Target: Homing endonuclease LAGLIDADG domain-containing protein, from a marine sediment metagenome.

Target sequence: MVSPTIAQIGWTAGIIDGEGCISAYGQKRLDPRGTGKVWSLRLTVGNTDMRMLARLQELWGGNIKRMAKPRNPERHRQAYQWTVNGQEVCRVLRAVRQDLVVKGEQADLAMEFGVLMRTPGRKRLEEANLQRREELSKQLKKAKVVGLGKESS

Starting nanobody, numbered sequentially along the chain: QVQLVESGGGSVQAGGSLRLSCAASGSTDDIMIWGWFRQAPGKEREGVAALDTVFDIAYYANSVKGRFTVSLDNAKNTVYLQMNSLKPEDTALYYCAASDNYHGRFLDAGLYDYWGQGTQVTVSA

All structures and binding outcomes here are computed, and none is measured.

## Trial 1: M32L

The binder's M32, in CDR1, rests against target M50, K65, R66 and Y80. Would the M32L variant outcompete the baseline, here the starting design?

Prediction: No, plausibly it would lose. The variant cannot be placed reliably on the target. Branched leucine may fit poorly where flexible methionine reaches several neighbours.

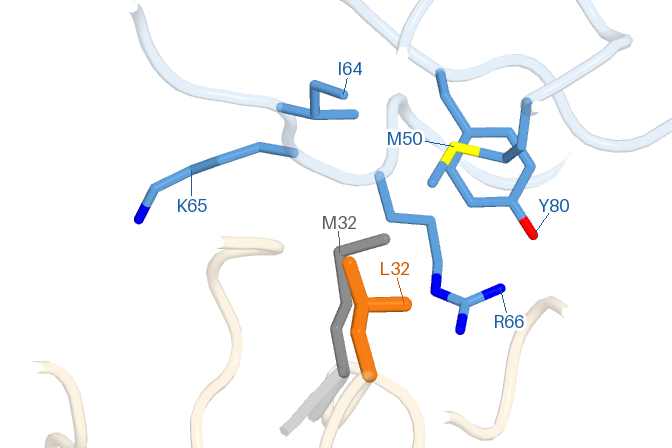
M32L beside target M50, I64, K65, R66 and Y80, with the old side chain gray, the new one orange and target residues blue. Throughout, dashed lines are the polar contacts of just the one model drawn; the discussion ignores those that don't recur across predictions.

## Trial 2: D30N

The binder's D30, in CDR1, hydrogen-bonds through its backbone to target R66. Should I expect D30N to boost binding?

Prediction: Yes, a boost is likely, and the swap joins the baseline. N30 only grazes R66, so the contacts do not explain why removing the charge helps.

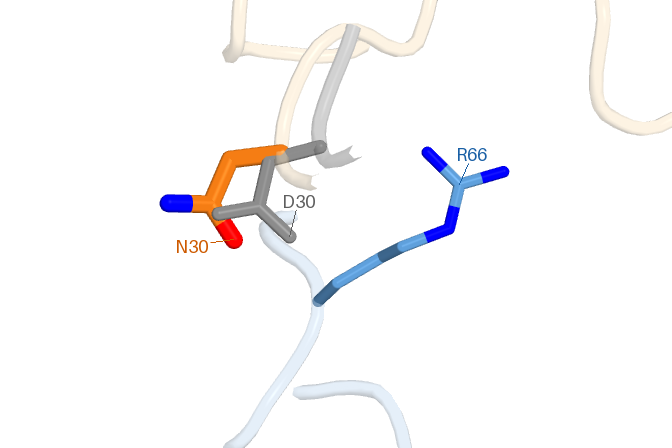
D30N beside target R66.

## Trial 3: D29L and D100N

The binder's D29, in CDR1, forms a salt bridge with target K69, while its D100, in CDR3, brushes target I64 and K65. Does the variant with D29L and D100N bind less or more avidly than the baseline?

Prediction: Far less avidly, with no dependable binding arrangement. Removing two negative charges near target lysines probably costs attraction, though neither swap is tested alone.

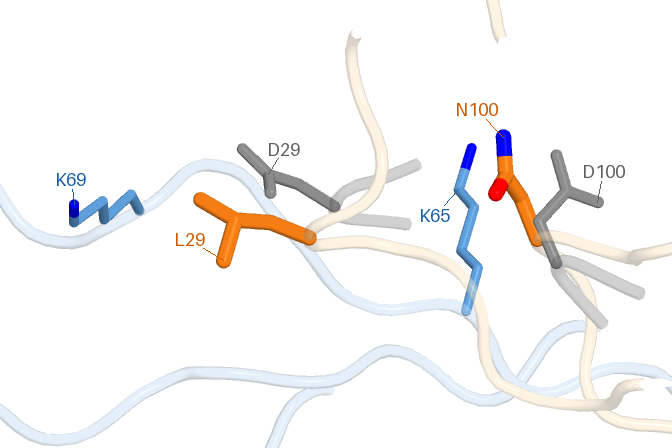
D29L and D100N with target K65 and K69.

## Trial 4: G104P

The binder's G104, in CDR3, makes only glancing contact with target Q57. What is the binding outcome of G104P?

Prediction: No meaningful shift, so the baseline keeps glycine. Proline is just as peripheral. Elsewhere, binder D29 gains a backbone hydrogen bond to target R66 and binder M32 meets target I64, without evident benefit.

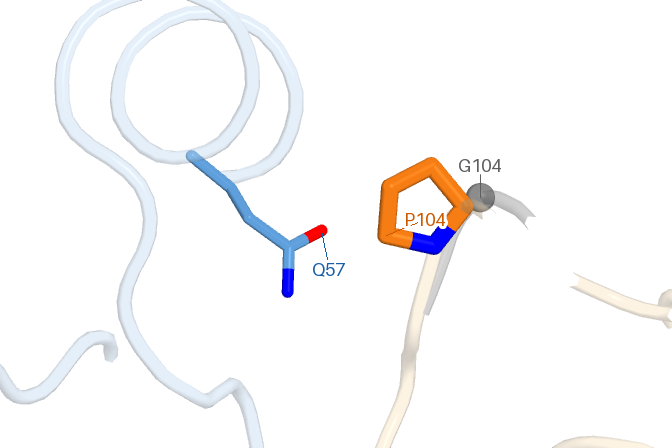
G104P beside target Q57.

## Trial 5: Y102L

The binder's Y102, in CDR3, lies against target M50 and I64, and its backbone hydrogen-bonds to target Q57 and the I64 backbone. If we introduce Y102L, should we expect the binder to improve?

Prediction: No, expect a steep decline. No convincing complex emerges. Leucine is hydrophobic but probably cannot cover the surface that a flat aromatic ring does.

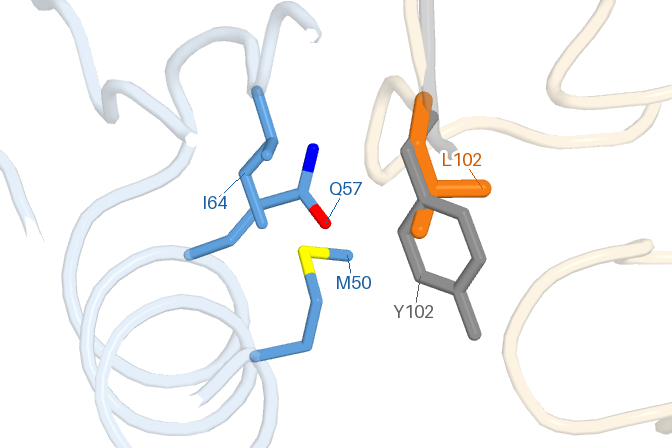
Y102L with target M50, Q57 and I64.

## Trial 6: Y102W and H103N

The binder's Y102 sits on target M50 and I64, while its neighbour H103 skims target Q57, G62 and N63. Would a variant with Y102W and H103N outcompete the baseline?

Prediction: Yes, plausibly by a wide margin, and both swaps are carried forward. W102 covers target M50, A54, Q57 and I64 and keeps the backbone pairing with I64. The backbone hydrogen bond to Q57 now comes from N103 instead of position 102. The larger ring may better span the target's helix and strand, but either swap could contribute.

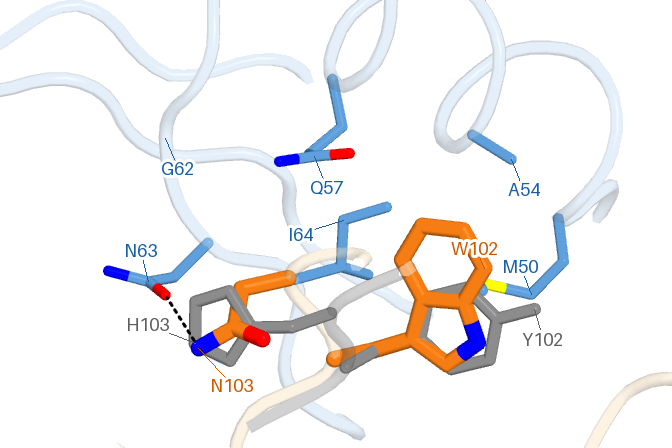
Y102W and H103N with target M50, A54, Q57, G62, N63 and I64.

## Trial 7: M32I and N103A

The binder's M32 now nestles among target M50, I64, K65, R66 and Y80, and its N103 backbone bonds to target Q57. Should I expect M32I with N103A to boost binding?

Prediction: No, expect a large decline. The variant has no trustworthy placement. A branched residue at 32 may again fit badly, although the shortened side chain at 103 could also matter.

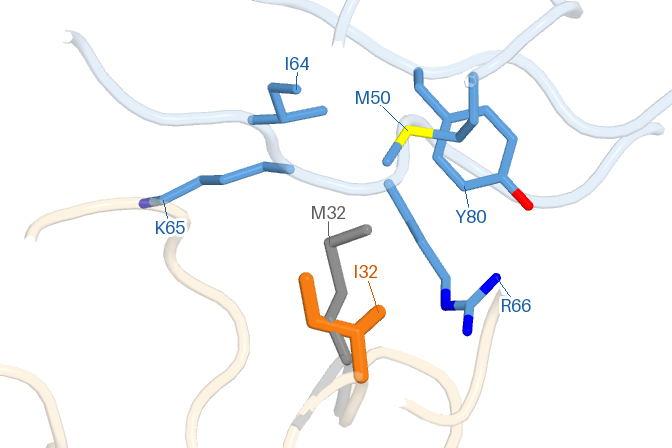
M32I, laid onto the earlier design's pose, with target M50, I64, K65, R66 and Y80.

## Trial 8: T53L and G104P

The binder's T53, in CDR2, lightly contacts target R66, as its G104 does target Q57. Does the variant with T53L and G104P bind less or more avidly than the baseline?

Prediction: Much less avidly. L53 finds no lasting contact, and P104 still just brushes Q57. Binder F55 loses target A54, while binder W102 and N103 lose their packing and hydrogen bond, respectively, with Q57. The neutral result for G104P in trial 4 casts suspicion on T53L, but rigid proline may behave differently beside the altered CDR3 residues.

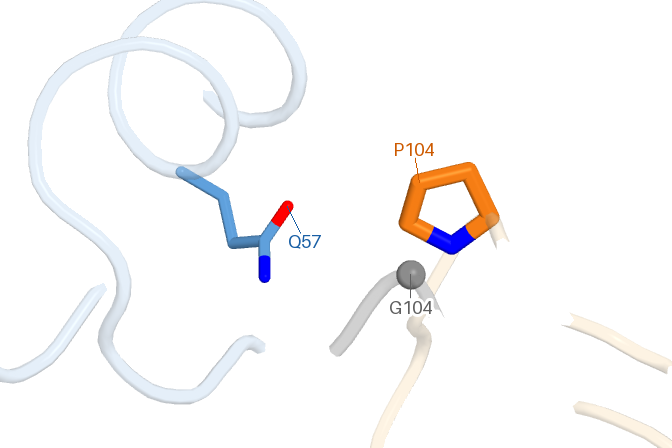
G104P next to target Q57.

## Trial 9: N101V

The binder's N101, in CDR3, leans on target N63 and K65. What is the binding outcome of N101V?

Prediction: An improvement, which enters the baseline. V101 touches the same two residues. Valine favors an extended backbone, which may support the neighbouring pairing with the target strand, and it may also suit the hydrocarbon part of K65.

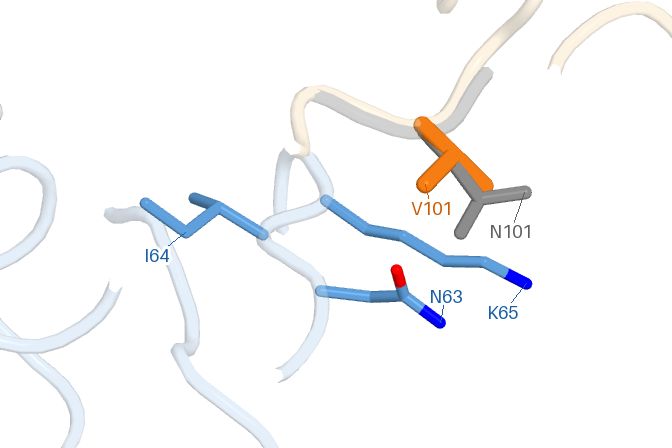
N101V with target N63, I64 and K65.

## Trial 10: F55D and W102I

The binder's F55, in CDR2, lies on target helix residues M50, R51 and A54, and its W102 covers target M50, A54, Q57 and I64. If we introduce F55D and W102I, should we expect the binder to improve?

Prediction: No, expect a severe decline. No reliable bound arrangement remains. The likely cause is that a largely nonpolar patch loses two aromatic partners and is offered a charge, though the swaps cannot be separated here.

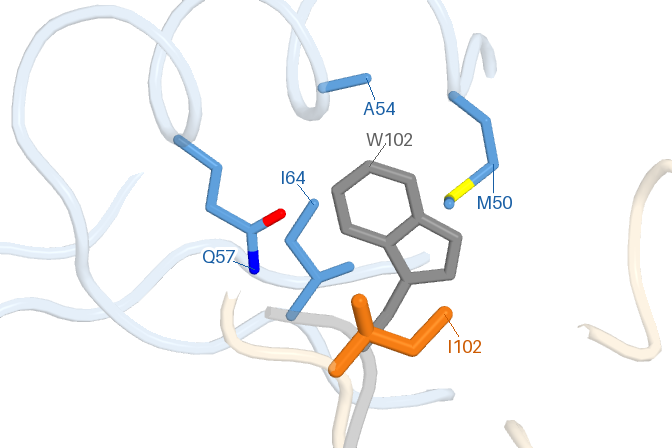
W102I with target M50, A54, Q57 and I64.

## Trial 11: F55T

This swap changes only the binder's F55, whose ring contacts target M50, R51 and A54. Would the F55T variant outcompete the baseline?

Prediction: No, plausibly it would lose heavily. T55 holds no stable contact, and a new backbone hydrogen bond from binder I31 to target R66 does not compensate. Threonine seems too short to reach the helix.

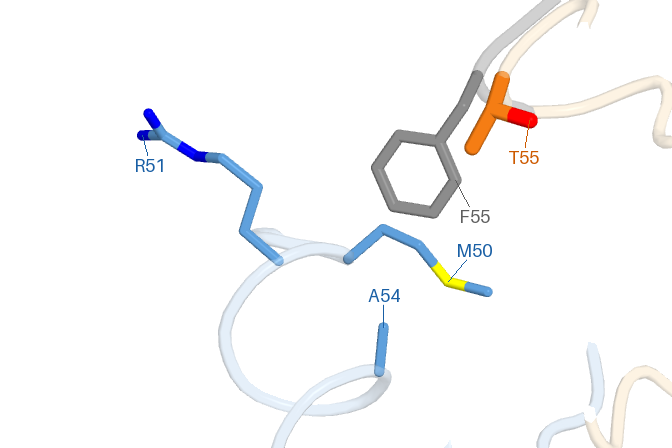
F55T with target M50, R51 and A54.

## Trial 12: V54Y and V101T

The binder's V54, in CDR2, touches target M50, and its V101 rests on target N63 and K65. Should I expect V54Y with V101T to boost binding?

Prediction: No, expect little change, and the baseline stands. Y54 contacts target M50 and Y80 and hydrogen-bonds to the M50 backbone, while T101 keeps N63 but loses K65. A gain and a loss may cancel, or both may be small.

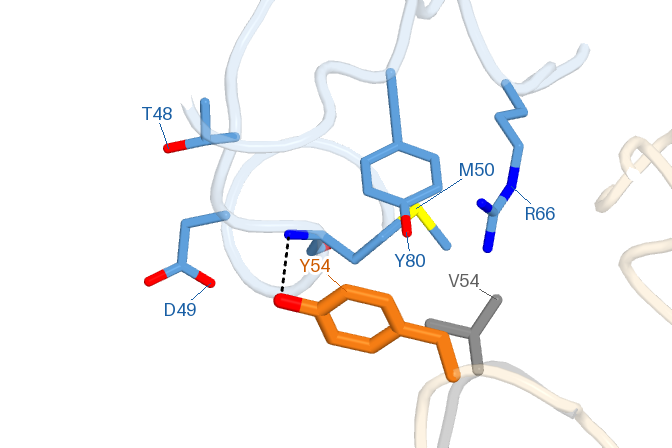
V54Y with target T48, D49, M50, R66 and Y80.

## Trial 13: V101I

The binder's V101 sits against N63 and K65 on the target strand. Does the V101I variant bind less or more avidly than the baseline?

Prediction: About equally avidly, so valine stays. Isoleucine has the same partners and similar branching, and its extra carbon apparently adds nothing useful.

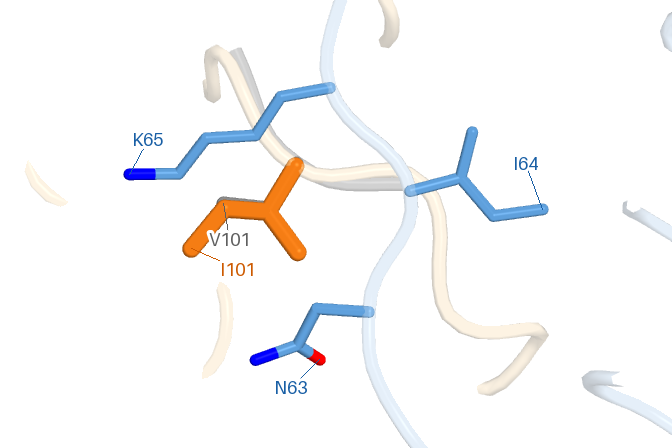
V101I with target N63, I64 and K65.

## Trial 14: D29Q and N103H

The binder's D29 forms a salt bridge with target K69, while its N103 contacts target N63 and bonds through its backbone to target Q57. What is the binding outcome of D29Q with N103H?

Prediction: A large reduction. Q29 loses K69 and merely grazes target R66, and H103 keeps the Q57 bond but not the N63 packing. Binder I31 gains a backbone hydrogen bond to R66. The lost charge pair is a plausible cause, as in trial 3, but histidine may share the blame.

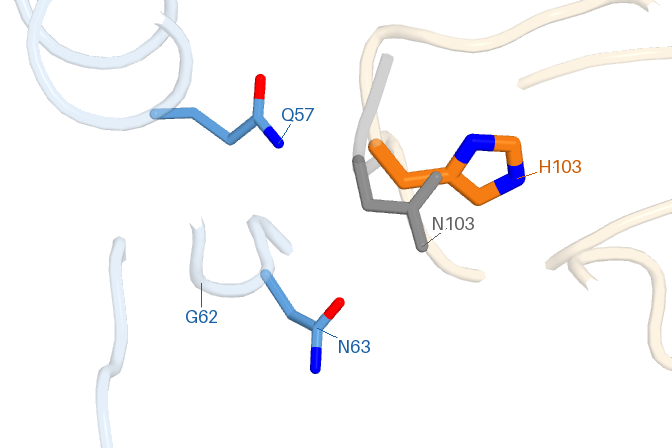
N103H with target Q57, G62 and N63.

## Trial 15: G104N

The binder's G104 scarcely reaches target Q57. If we introduce G104N, should we expect the binder to improve?

Prediction: No, expect no meaningful change, and glycine remains. The N104 backbone bonds to Q57, but binder N103 gives up that bond and binder M32 loses target I64. The hydrogen bond seems simply to move along the loop.

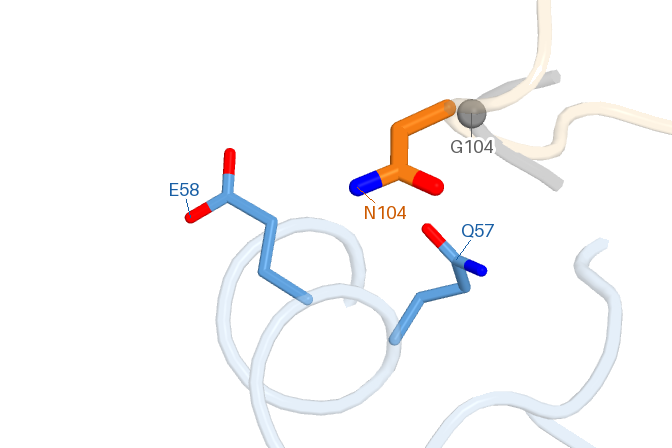
G104N with target Q57 and E58.

## Trial 16: W102F and N103Q

The binder's W102 spans target M50, A54, Q57 and I64, and its N103 engages target Q57 and N63. Would a variant with W102F and N103Q outcompete the baseline?

Prediction: No, plausibly it would fall far behind. F102 keeps M50 and I64, including the backbone pairing, but loses A54 and Q57. Q103 retains only N63, and binder M32 parts from I64. Together the swaps probably loosen the hold on the target helix.

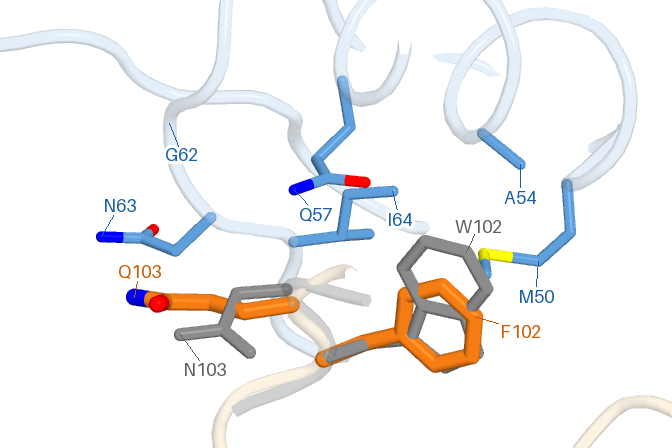
W102F and N103Q with target M50, A54, Q57, G62, N63 and I64.

## Trial 17: N103V

The binder's N103 lies against target N63, with its backbone bonded to target Q57. Should I expect N103V to boost binding?

Prediction: No, expect a sharp decline. V103 still meets N63, but the Q57 bond disappears. Since that bond uses the backbone, branched valine may act by changing the loop's shape.

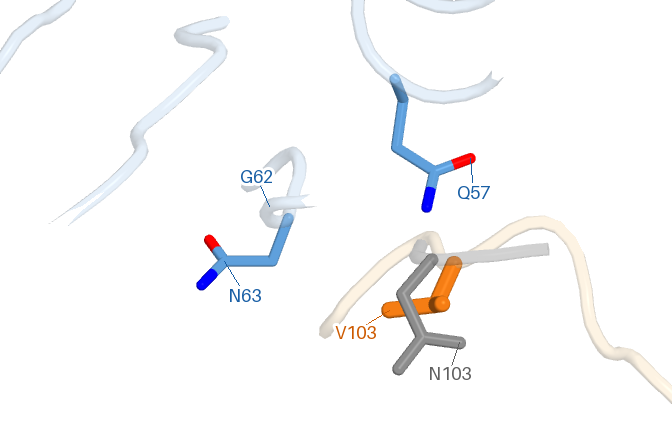
N103V with target Q57, G62 and N63.

## Trial 18: W102M

The binder's W102 covers target M50, A54, Q57 and I64 and pairs with the I64 backbone. Does the W102M variant bind less or more avidly than the baseline?

Prediction: Far less avidly, and its position on the target is uncertain. As with leucine, a hydrophobic chain seems a poor substitute for a broad, rigid ring.

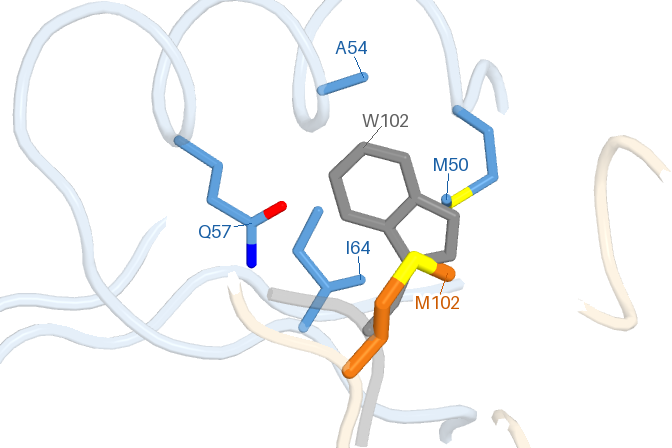
W102M with target M50, A54, Q57 and I64.

## What this target wants

The best design is the baseline from trial 9, carrying D30N, N101V, Y102W and H103N. It is predicted to bind far better than the start, with moderate confidence in the modelled interface.

Final sequence: QVQLVESGGGSVQAGGSLRLSCAASGSTDNIMIWGWFRQAPGKEREGVAALDTVFDIAYYANSVKGRFTVSLDNAKNTVYLQMNSLKPEDTALYYCAASDVWNGRFLDAGLYDYWGQGTQVTVSA

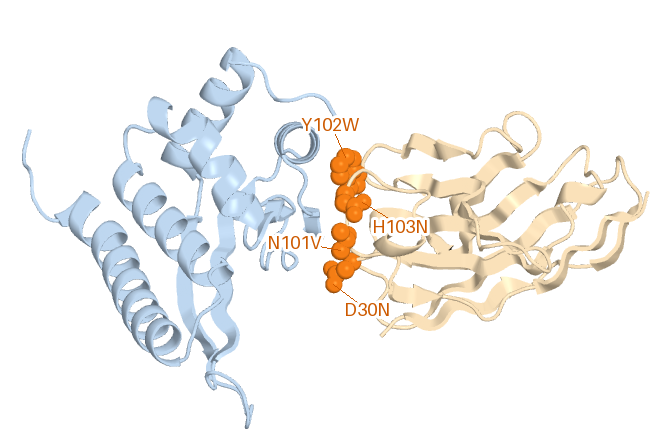
The whole final complex, with the target pale blue, the binder pale orange and side chains that differ from the start as orange spheres.

The predictions favor broad hydrophobic cover of target M50, A54 and I64. The binder supplies it with tryptophan at 102, phenylalanine at 55 and unbranched methionine at 32, while the backbone at 102 pairs with the target strand.

Around that core, they favor valine or isoleucine at binder position 101, asparagine at 103 with its backbone bonded to target Q57, and asparagine over aspartate at 30. Binder D29, paired with target K69, and binder T53, hydrogen-bonded to target R66 in the final model, also look worth keeping, although that evidence comes only from double swaps.

The predictions argue against smaller or nonaromatic side chains at binder positions 55 and 102, branched ones at 32, and valine at 103. The swaps tried at 54 and 104 bring no net predicted gain, even when they add contacts.